# An antibody Fv against an HxlR-type helix-turn-helix protein

The target was an HTH hxlR-type domain-containing protein from Oscillospiraceae, possibly a single domain of it. The site lay across two helices, the loop following one of them and nearby strands, and offered both charged and hydrophobic side chains.

Target sequence: MKSQNPRELSPVEVCFRLVGGKYKGAILWYLAKKGPLRFSELVKSLPQVNPKMLTQQLRAMELDGVVSRTVYPEVPLRVEYAITPFGASLFPVIQAAHQWGLNYVRGLPEEQAPHTPKSRPCYQEDWQP

Starting Fv: VH: DVQLQESGPSLVKPSQTLSLTCSVTGDSLSDDKWSWIRKFPGNRLEYMGYVSYSGRTSYNPSLKSRISITRDTSKNQYYLDLNSVTTEDTATYYCANSFFEYWGQGTLVTVSA VL: DIVLTQSPATLSVTPGNSVSLSCRASQSLYGIIHWYQQKSHESPRLLIKFATFRESGIPSRFSGSGSGTDFTLSINSVETEDFGMYFCQQLYSQPLTFGGGTKLEIK

Predicted complex (target, then binder):
Amino acid sequence: MKSQNPRELSPVEVCFRLVGGKYKGAILWYLAKKGPLRFSELVKSLPQVNPKMLTQQLRAMELDGVVSRTVYPEVPLRVEYAITPFGASLFPVIQAAHQWGLNYVRGLPEEQAPHTPKSRPCYQEDWQP
Amino acid sequence: DVQLQESGPSLVKPSQTLSLTCSVTGDSLSDDKWSWIRKFPGNRLEYMGYVSYSGRTSYNPSLKSRISITRDTSKNQYYLDLNSVTTEDTATYYCANSFFEYWGQGTLVTVSA
Amino acid sequence: DIVLTQSPATLSVTPGNSVSLSCRASQSLYGIIHWYQQKSHESPRLLIKFATFRESGIPSRFSGSGSGTDFTLSINSVETEDFGMYFCQQLYSQPLTFGGGTKLEIK
């Protein structure tokens, strides 16, 4: 497996490498707005979280320089995560994604599942573009 | 829409504590970090500090022995206490959110004998 | 502390003309800088975040540019409502700091 030079990617792909993993956008949102946070506080903020996956995402974000991890040498150890200045520069992207997602969800019928084919316009028998 | 409004006394005597309240509507204090900023006569702006969701604070080192920022999430309010004020603390005081998208209207506090 | 030096201190312009306001930092900010407008008797209004991102509701005649230590706010075709104070703010390092401001006034 080889890493690619970011200058060889489209600008959108460069951005999505940093924010496109599971939980990464939400982690950036919560750390920017609520941080610093402990691991347990992030778990509480994320619906249906898989703790092992959350750990993997946080380590990847630390390696990418968007999140910092600080260990306070207390008994018991206190570990906190915070957004870095570099991570904060991604916030306009995350904010736009959050707003788009909020608008989309508010437009969904509450009792209607997304995979109910007959309820979607594109599954009607006589639908055409 | 998020709205912030400062309140408190407009006149404080030297050596006393300046105490201000920021009331937040349209958002929960639990959903952001909340800052105090002041503007001196002559248009100089100074960032004072913030309080976070977890109650963590960060203060401008120039103020750290005199400043306290606290919150009351049940009232959706956060507070500024500035101790031992002098006439040099005369300024308009603003509250704002973490990325400064929302500001209160400002409240002028004059420190005078 | 990171010092932000804004120039000019005062800029006189006839409405319809374009202007550029400068903010120079004492160290690299990596684009982590905001621009604000403050009119008389009003609170600051966020115009540009992170050097180049125009805030929602801000007219397209406002734009931000620059990198490293040198940043610029540009106003194309200044309107009478644009007169007032303009501040830059760095968010790269605590304590957060503001520039001294540029006053934009009618010529």

Nothing was measured: all structures and outcomes here came from a predictive model. Binder residues are marked HC (heavy chain) or LC (light chain) and numbered sequentially along each chain; unmarked residues belong to the target. Each variant was built from and compared with the reference, the best design up to that point.

## The heavy-chain loops around Lys33 and Lys34

The first variant combined HC Tyr53Met, HC Arg56Gly and HC Ser98Leu. In CDR-H2, the tyrosine had rested against Lys34 and Leu37, while the arginine touched Pro36 and formed a salt bridge with Glu80. The CDR-H3 serine only grazed Ala32 and Lys33. The variant ranked far lower, with no reliable binding pose. Losing the salt bridge may have contributed, but the mutations could not be separated.

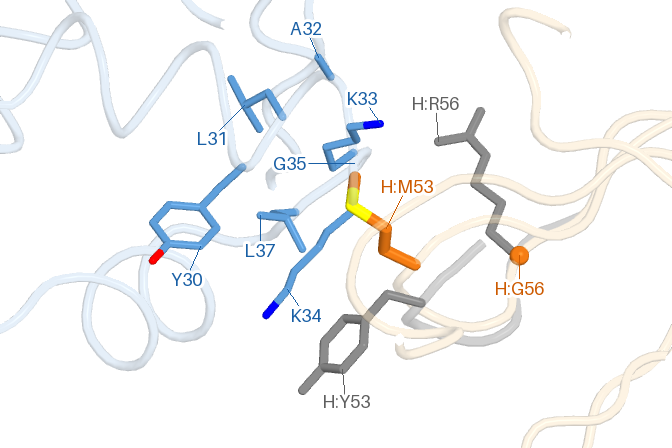
HC Arg56Gly and HC Tyr53Met overlaid on the reference pose near Lys33, Lys34 and Leu37, with old side chains gray, new ones orange and target residues blue. Here and below, any dashes link polar atoms that lie close in one sampled model; only those that persist from model to model count as bonds in the text.

HC Tyr53Ala alone removed the ring that lay on Lys34 and Leu37. Computed binding went up, and this became the reference. The pose shifted: the alanine packed against Lys34 and formed a backbone-to-backbone hydrogen bond with it, while HC Asp31 gained a salt bridge to the same lysine. Some light-chain contacts were lost. The small side chain probably let the main chains approach each other.

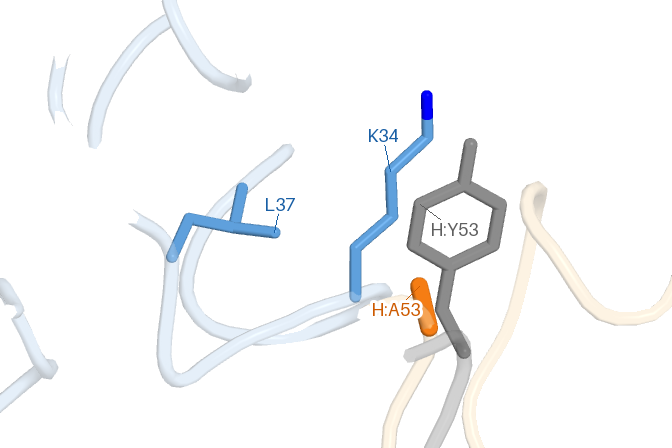
HC Tyr53Ala beside Lys34 and Leu37.

Next came HC Tyr50His, HC Ala53Ser and LC Gly31Phe. The tyrosine had brushed Gly35 and Pro36, the alanine held Lys34, and the glycine lay just within reach of Pro92. The calculation disfavored the combination. The histidine made no lasting contact, the serine hydrogen-bonded to the Lys34 backbone, and the phenylalanine met Ser89. The pose moved again, perhaps unfavorably for CDR-H2, which lost contacts with Pro36 and Tyr72.

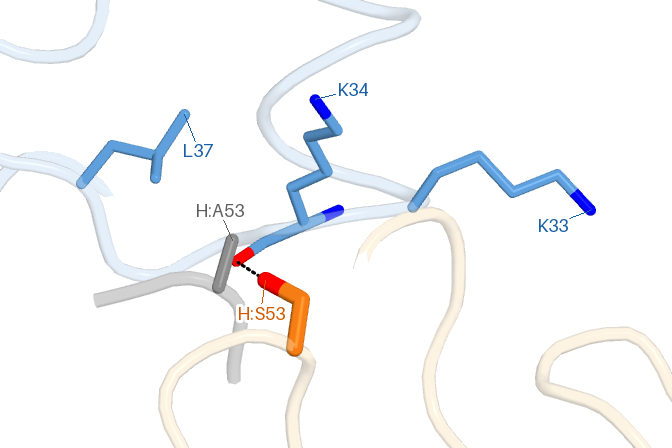
HC Ala53Ser with Lys33, Lys34 and Leu37.

HC Phe99Ile replaced a CDR-H3 ring nestled among Trp29, Ala32, Lys33 and Phe91. The variant came out far behind in the prediction and could not be placed with confidence. Isoleucine is also hydrophobic, so this patch probably required the reach and flat face of an aromatic ring.

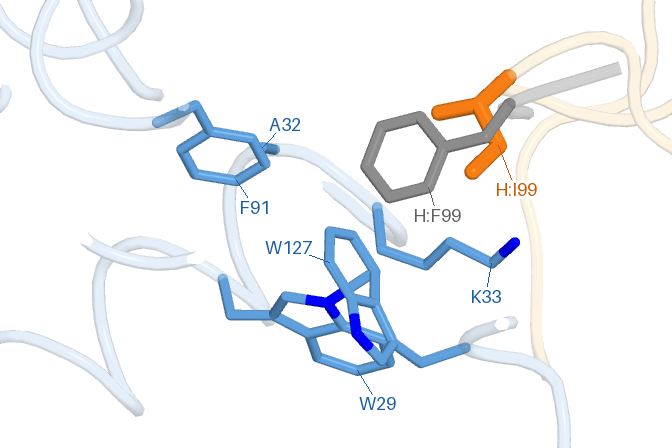
HC Phe99Ile among Trp29, Ala32, Lys33 and Phe91.

## The rim at Pro85 and Pro36

LC Tyr92Phe removed the hydroxyl from a CDR-L3 ring lying on Pro85. Computed binding was essentially unchanged, and the reference was kept. Phenylalanine made the same contact, suggesting that the hydroxyl added little.

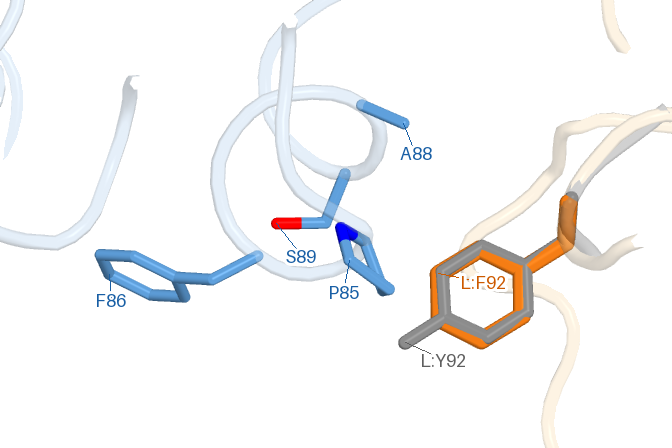
LC Tyr92Phe near Pro85 and Ser89.

HC Ser54Thr added a methyl group to a residue hydrogen-bonded to the Pro36 backbone. This variant ranked level with the reference and was not adopted. Threonine lost the bond and merely skimmed Pro36, Leu37 and Glu41, so the bond appeared dispensable.

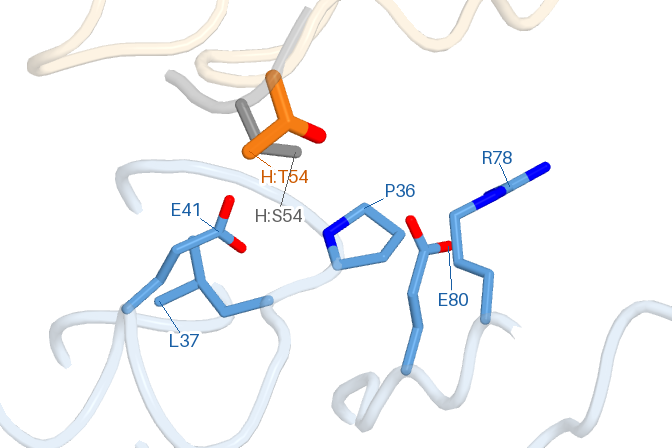
HC Ser54Thr near Pro36, Leu37 and Glu41.

## The light chain along the Pro92 helix

LC Ile32Val shortened a CDR-L1 side chain that touched Ala88 and Pro92. The modelled interface improved, making this the new reference. Valine kept the Pro92 contact, and LC Phe50 regained its own packing on that proline. Trimming one residue seemingly allowed another to settle against the helix.

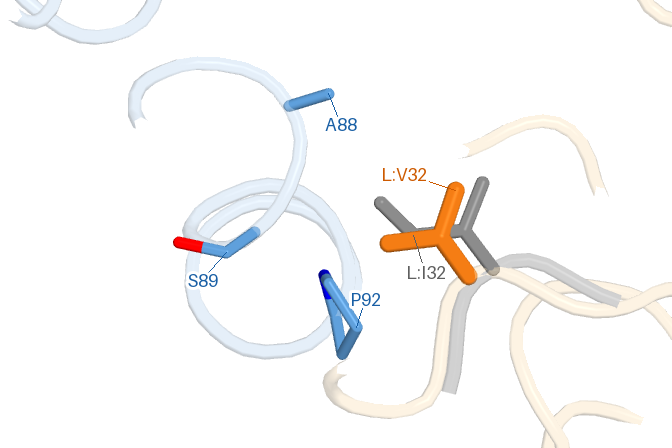
LC Ile32Val facing Ala88, Ser89 and Pro92.

LC Phe50Met exchanged the CDR-L2 ring covering Phe91, Pro92 and Gln95 for a flexible chain. The prediction scarcely moved, and phenylalanine stayed. Methionine gave up Gln95 but still reached Phe91 and Pro92, where its nonpolar surface apparently sufficed.

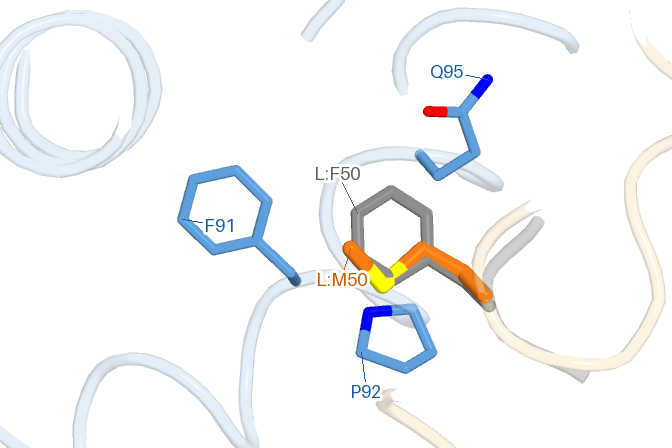
LC Phe50Met against Phe91, Pro92 and Gln95.

## The Ala32–Gly35 segment and its surroundings

HC Lys33Leu altered a CDR-H1 residue that hydrogen-bonded to the backbones of Ala32 and Lys33 and packed along Lys33, Lys34 and Gly35. Computed binding went down. Leucine preserved the main-chain bond with Lys33 but not the bond to Ala32, and the salt bridge from HC Asp31 to Lys34 disappeared. The likely reason was that leucine has no amino group to offer a backbone carbonyl.

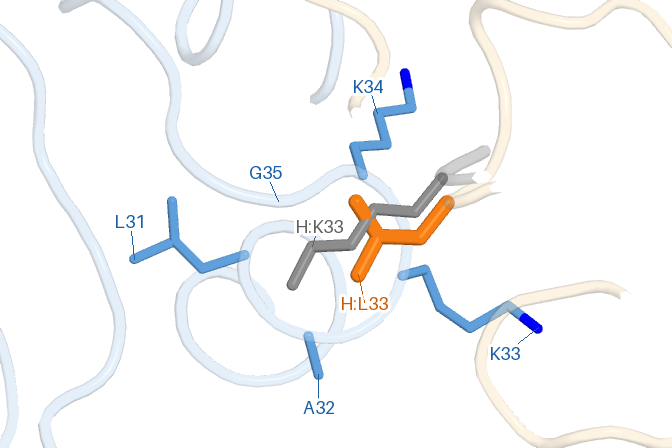
HC Lys33Leu alongside Ala32, Lys33, Lys34 and Gly35.

HC Ser30Pro, HC Ser98Ile and LC Phe50Leu were introduced together. HC Ser30 had lightly touched Lys34, HC Ser98 sat against Lys33, and LC Phe50 covered Phe91, Pro92 and Gln95. The calculation strongly disfavored this variant and found no dependable pose. Proline may have distorted CDR-H1, or isoleucine crowded Lys33, though neither was tested alone.

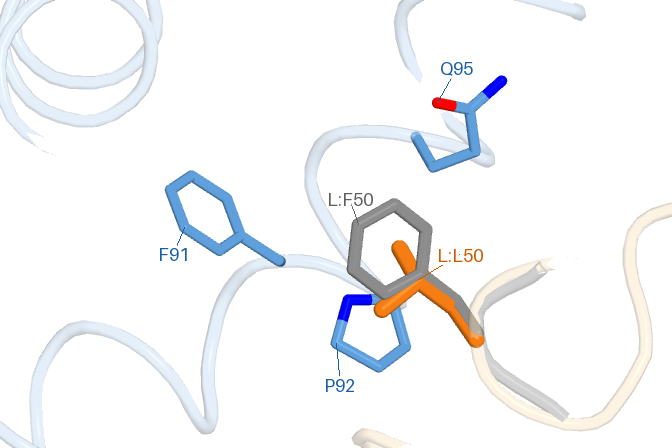
LC Phe50Leu overlaid on the reference pose beside Phe91, Pro92 and Gln95.

LC Lys49Arg changed a framework residue then hydrogen-bonded to Gln128, near the target's C-terminus. The variant came out about even and was set aside. Arginine bonded to the Pro129 backbone instead, apparently an equivalent exchange.

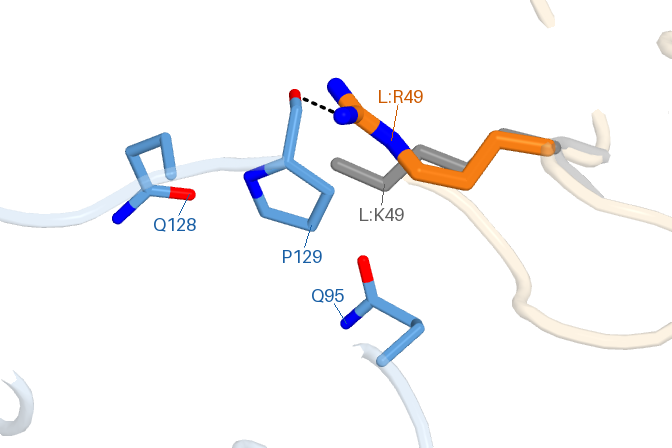
LC Lys49Arg near Gln95, Gln128 and Pro129.

Another variant joined HC Lys33Met, HC Arg56Lys and LC Gly31Trp. HC Lys33 had bonded to the Ala32 and Lys33 backbones, and LC Gly31 had only grazed Pro92. HC Arg56 had hydrogen-bonded to Tyr72 and paired with Glu80, close to the like-charged Arg78. The modelled interface deteriorated. Methionine, like leucine, lost the Ala32 bond, while the new lysine kept Glu80 but lost Tyr72, and tryptophan made only glancing contact. Either lost hydrogen bond could have contributed.

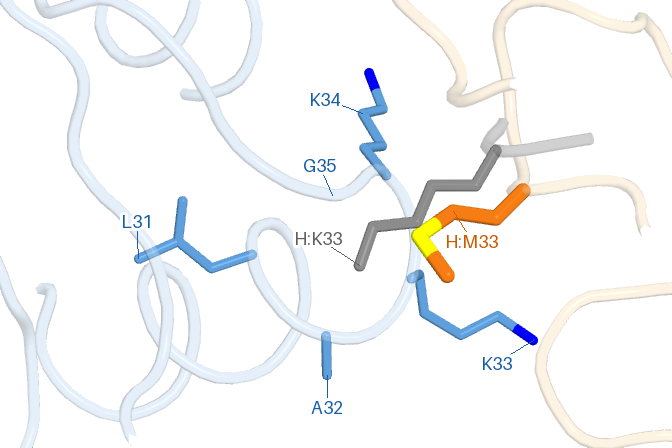
HC Lys33Met alongside Ala32, Lys33, Lys34 and Gly35.

HC Ala53Glu put an acid where alanine packed on Lys34 and bonded to its backbone. It ranked lower. Glutamate retained those contacts and reached Leu37, but formed no salt bridge with Lys34, and HC Asp31 lost its own. The longer, charged side chain may have unsettled its neighbors without gaining a partner.

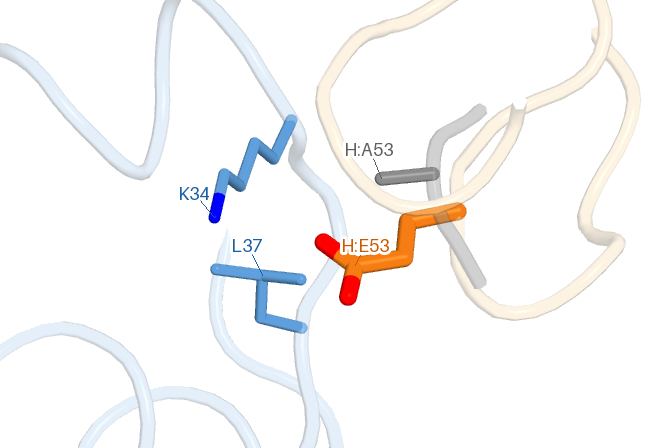
HC Ala53Glu beside Lys34 and Leu37.

HC Asp32Trp was combined with LC Tyr30Phe and LC Tyr92Met. The aspartate had formed a salt bridge with Lys33, and the tyrosines had rested on Ser89 and Pro85, respectively. This variant came out ahead in the prediction and became the reference. Tryptophan spread across Tyr30, Lys33 and Lys34, phenylalanine stayed on Ser89, and methionine spanned Pro85 and Ser89. HC Asp31 traded its Lys34 salt bridge for a backbone hydrogen bond. Broader packing, including an indole against the lysines' hydrocarbon stems, plausibly outweighed the lost ion pairs, but no single mutation could be credited.

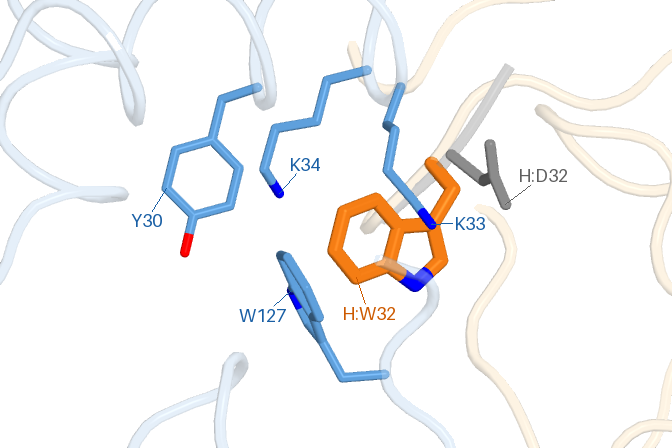
HC Asp32Trp with Tyr30, Lys33 and Lys34.

HC Ala53Asp, HC Ser98Thr and HC Phe99Ala changed residues that contacted, in turn, Lys34, Lys33 and the patch around Trp29 and Phe91. Computed binding fell sharply, and no trustworthy pose emerged. Removal of the ring was a likely cause, given the result with isoleucine, although the other mutations may have added to it.

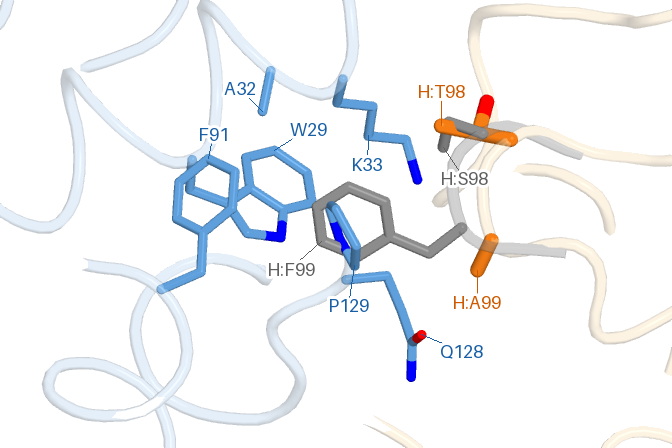
HC Phe99Ala and HC Ser98Thr near Trp29, Ala32, Lys33 and Phe91.

## The interface as a whole

The best design carried HC Asp32Trp, HC Tyr53Ala, LC Tyr30Phe, LC Ile32Val and LC Tyr92Met. It ranked far higher than the starting Fv, with a confidently predicted interface.

Final Fv: VH: DVQLQESGPSLVKPSQTLSLTCSVTGDSLSDWKWSWIRKFPGNRLEYMGYVSASGRTSYNPSLKSRISITRDTSKNQYYLDLNSVTTEDTATYYCANSFFEYWGQGTLVTVSA VL: DIVLTQSPATLSVTPGNSVSLSCRASQSLFGVIHWYQQKSHESPRLLIKFATFRESGIPSRFSGSGSGTDFTLSINSVETEDFGMYFCQQLMSQPLTFGGGTKLEIK

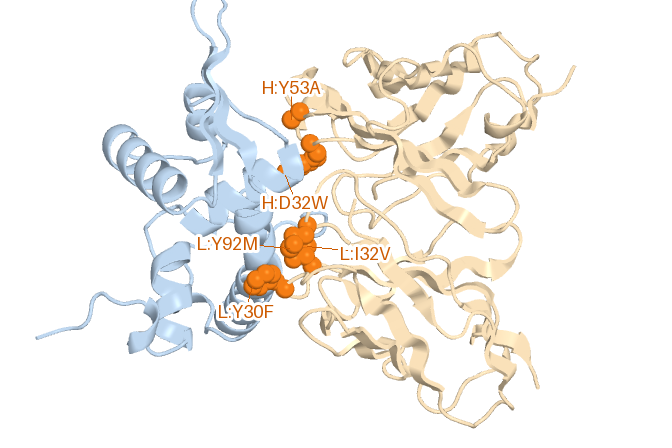
The final complex, with the target pale blue, the binder pale orange and side chains differing from the start shown as orange spheres.

The predictions favored a heavy chain with an aromatic ring at HC Phe99 against Trp29 and Phe91, a long hydrogen-bond donor at HC Lys33 for the Ala32 backbone, and a small residue at HC Ala53 beside Lys34. HC Arg56, paired with Glu80, and the compact HC Ser98 were also retained, although they were changed only in combinations, all disfavored.

Along the helix bearing Pro92, the calculation preferred valine to isoleucine at LC position 32 and accepted phenylalanine or methionine at LC position 50. Nonpolar side chains at HC Trp32, LC Phe30 and LC Met92 were favored as a set. Conservative mutations at HC Ser54 and LC Lys49 made little difference. What the predictions argued against was removing the HC Phe99 ring, replacing HC Lys33 with a nonpolar residue, or putting a bulky or acidic side chain at HC position 53.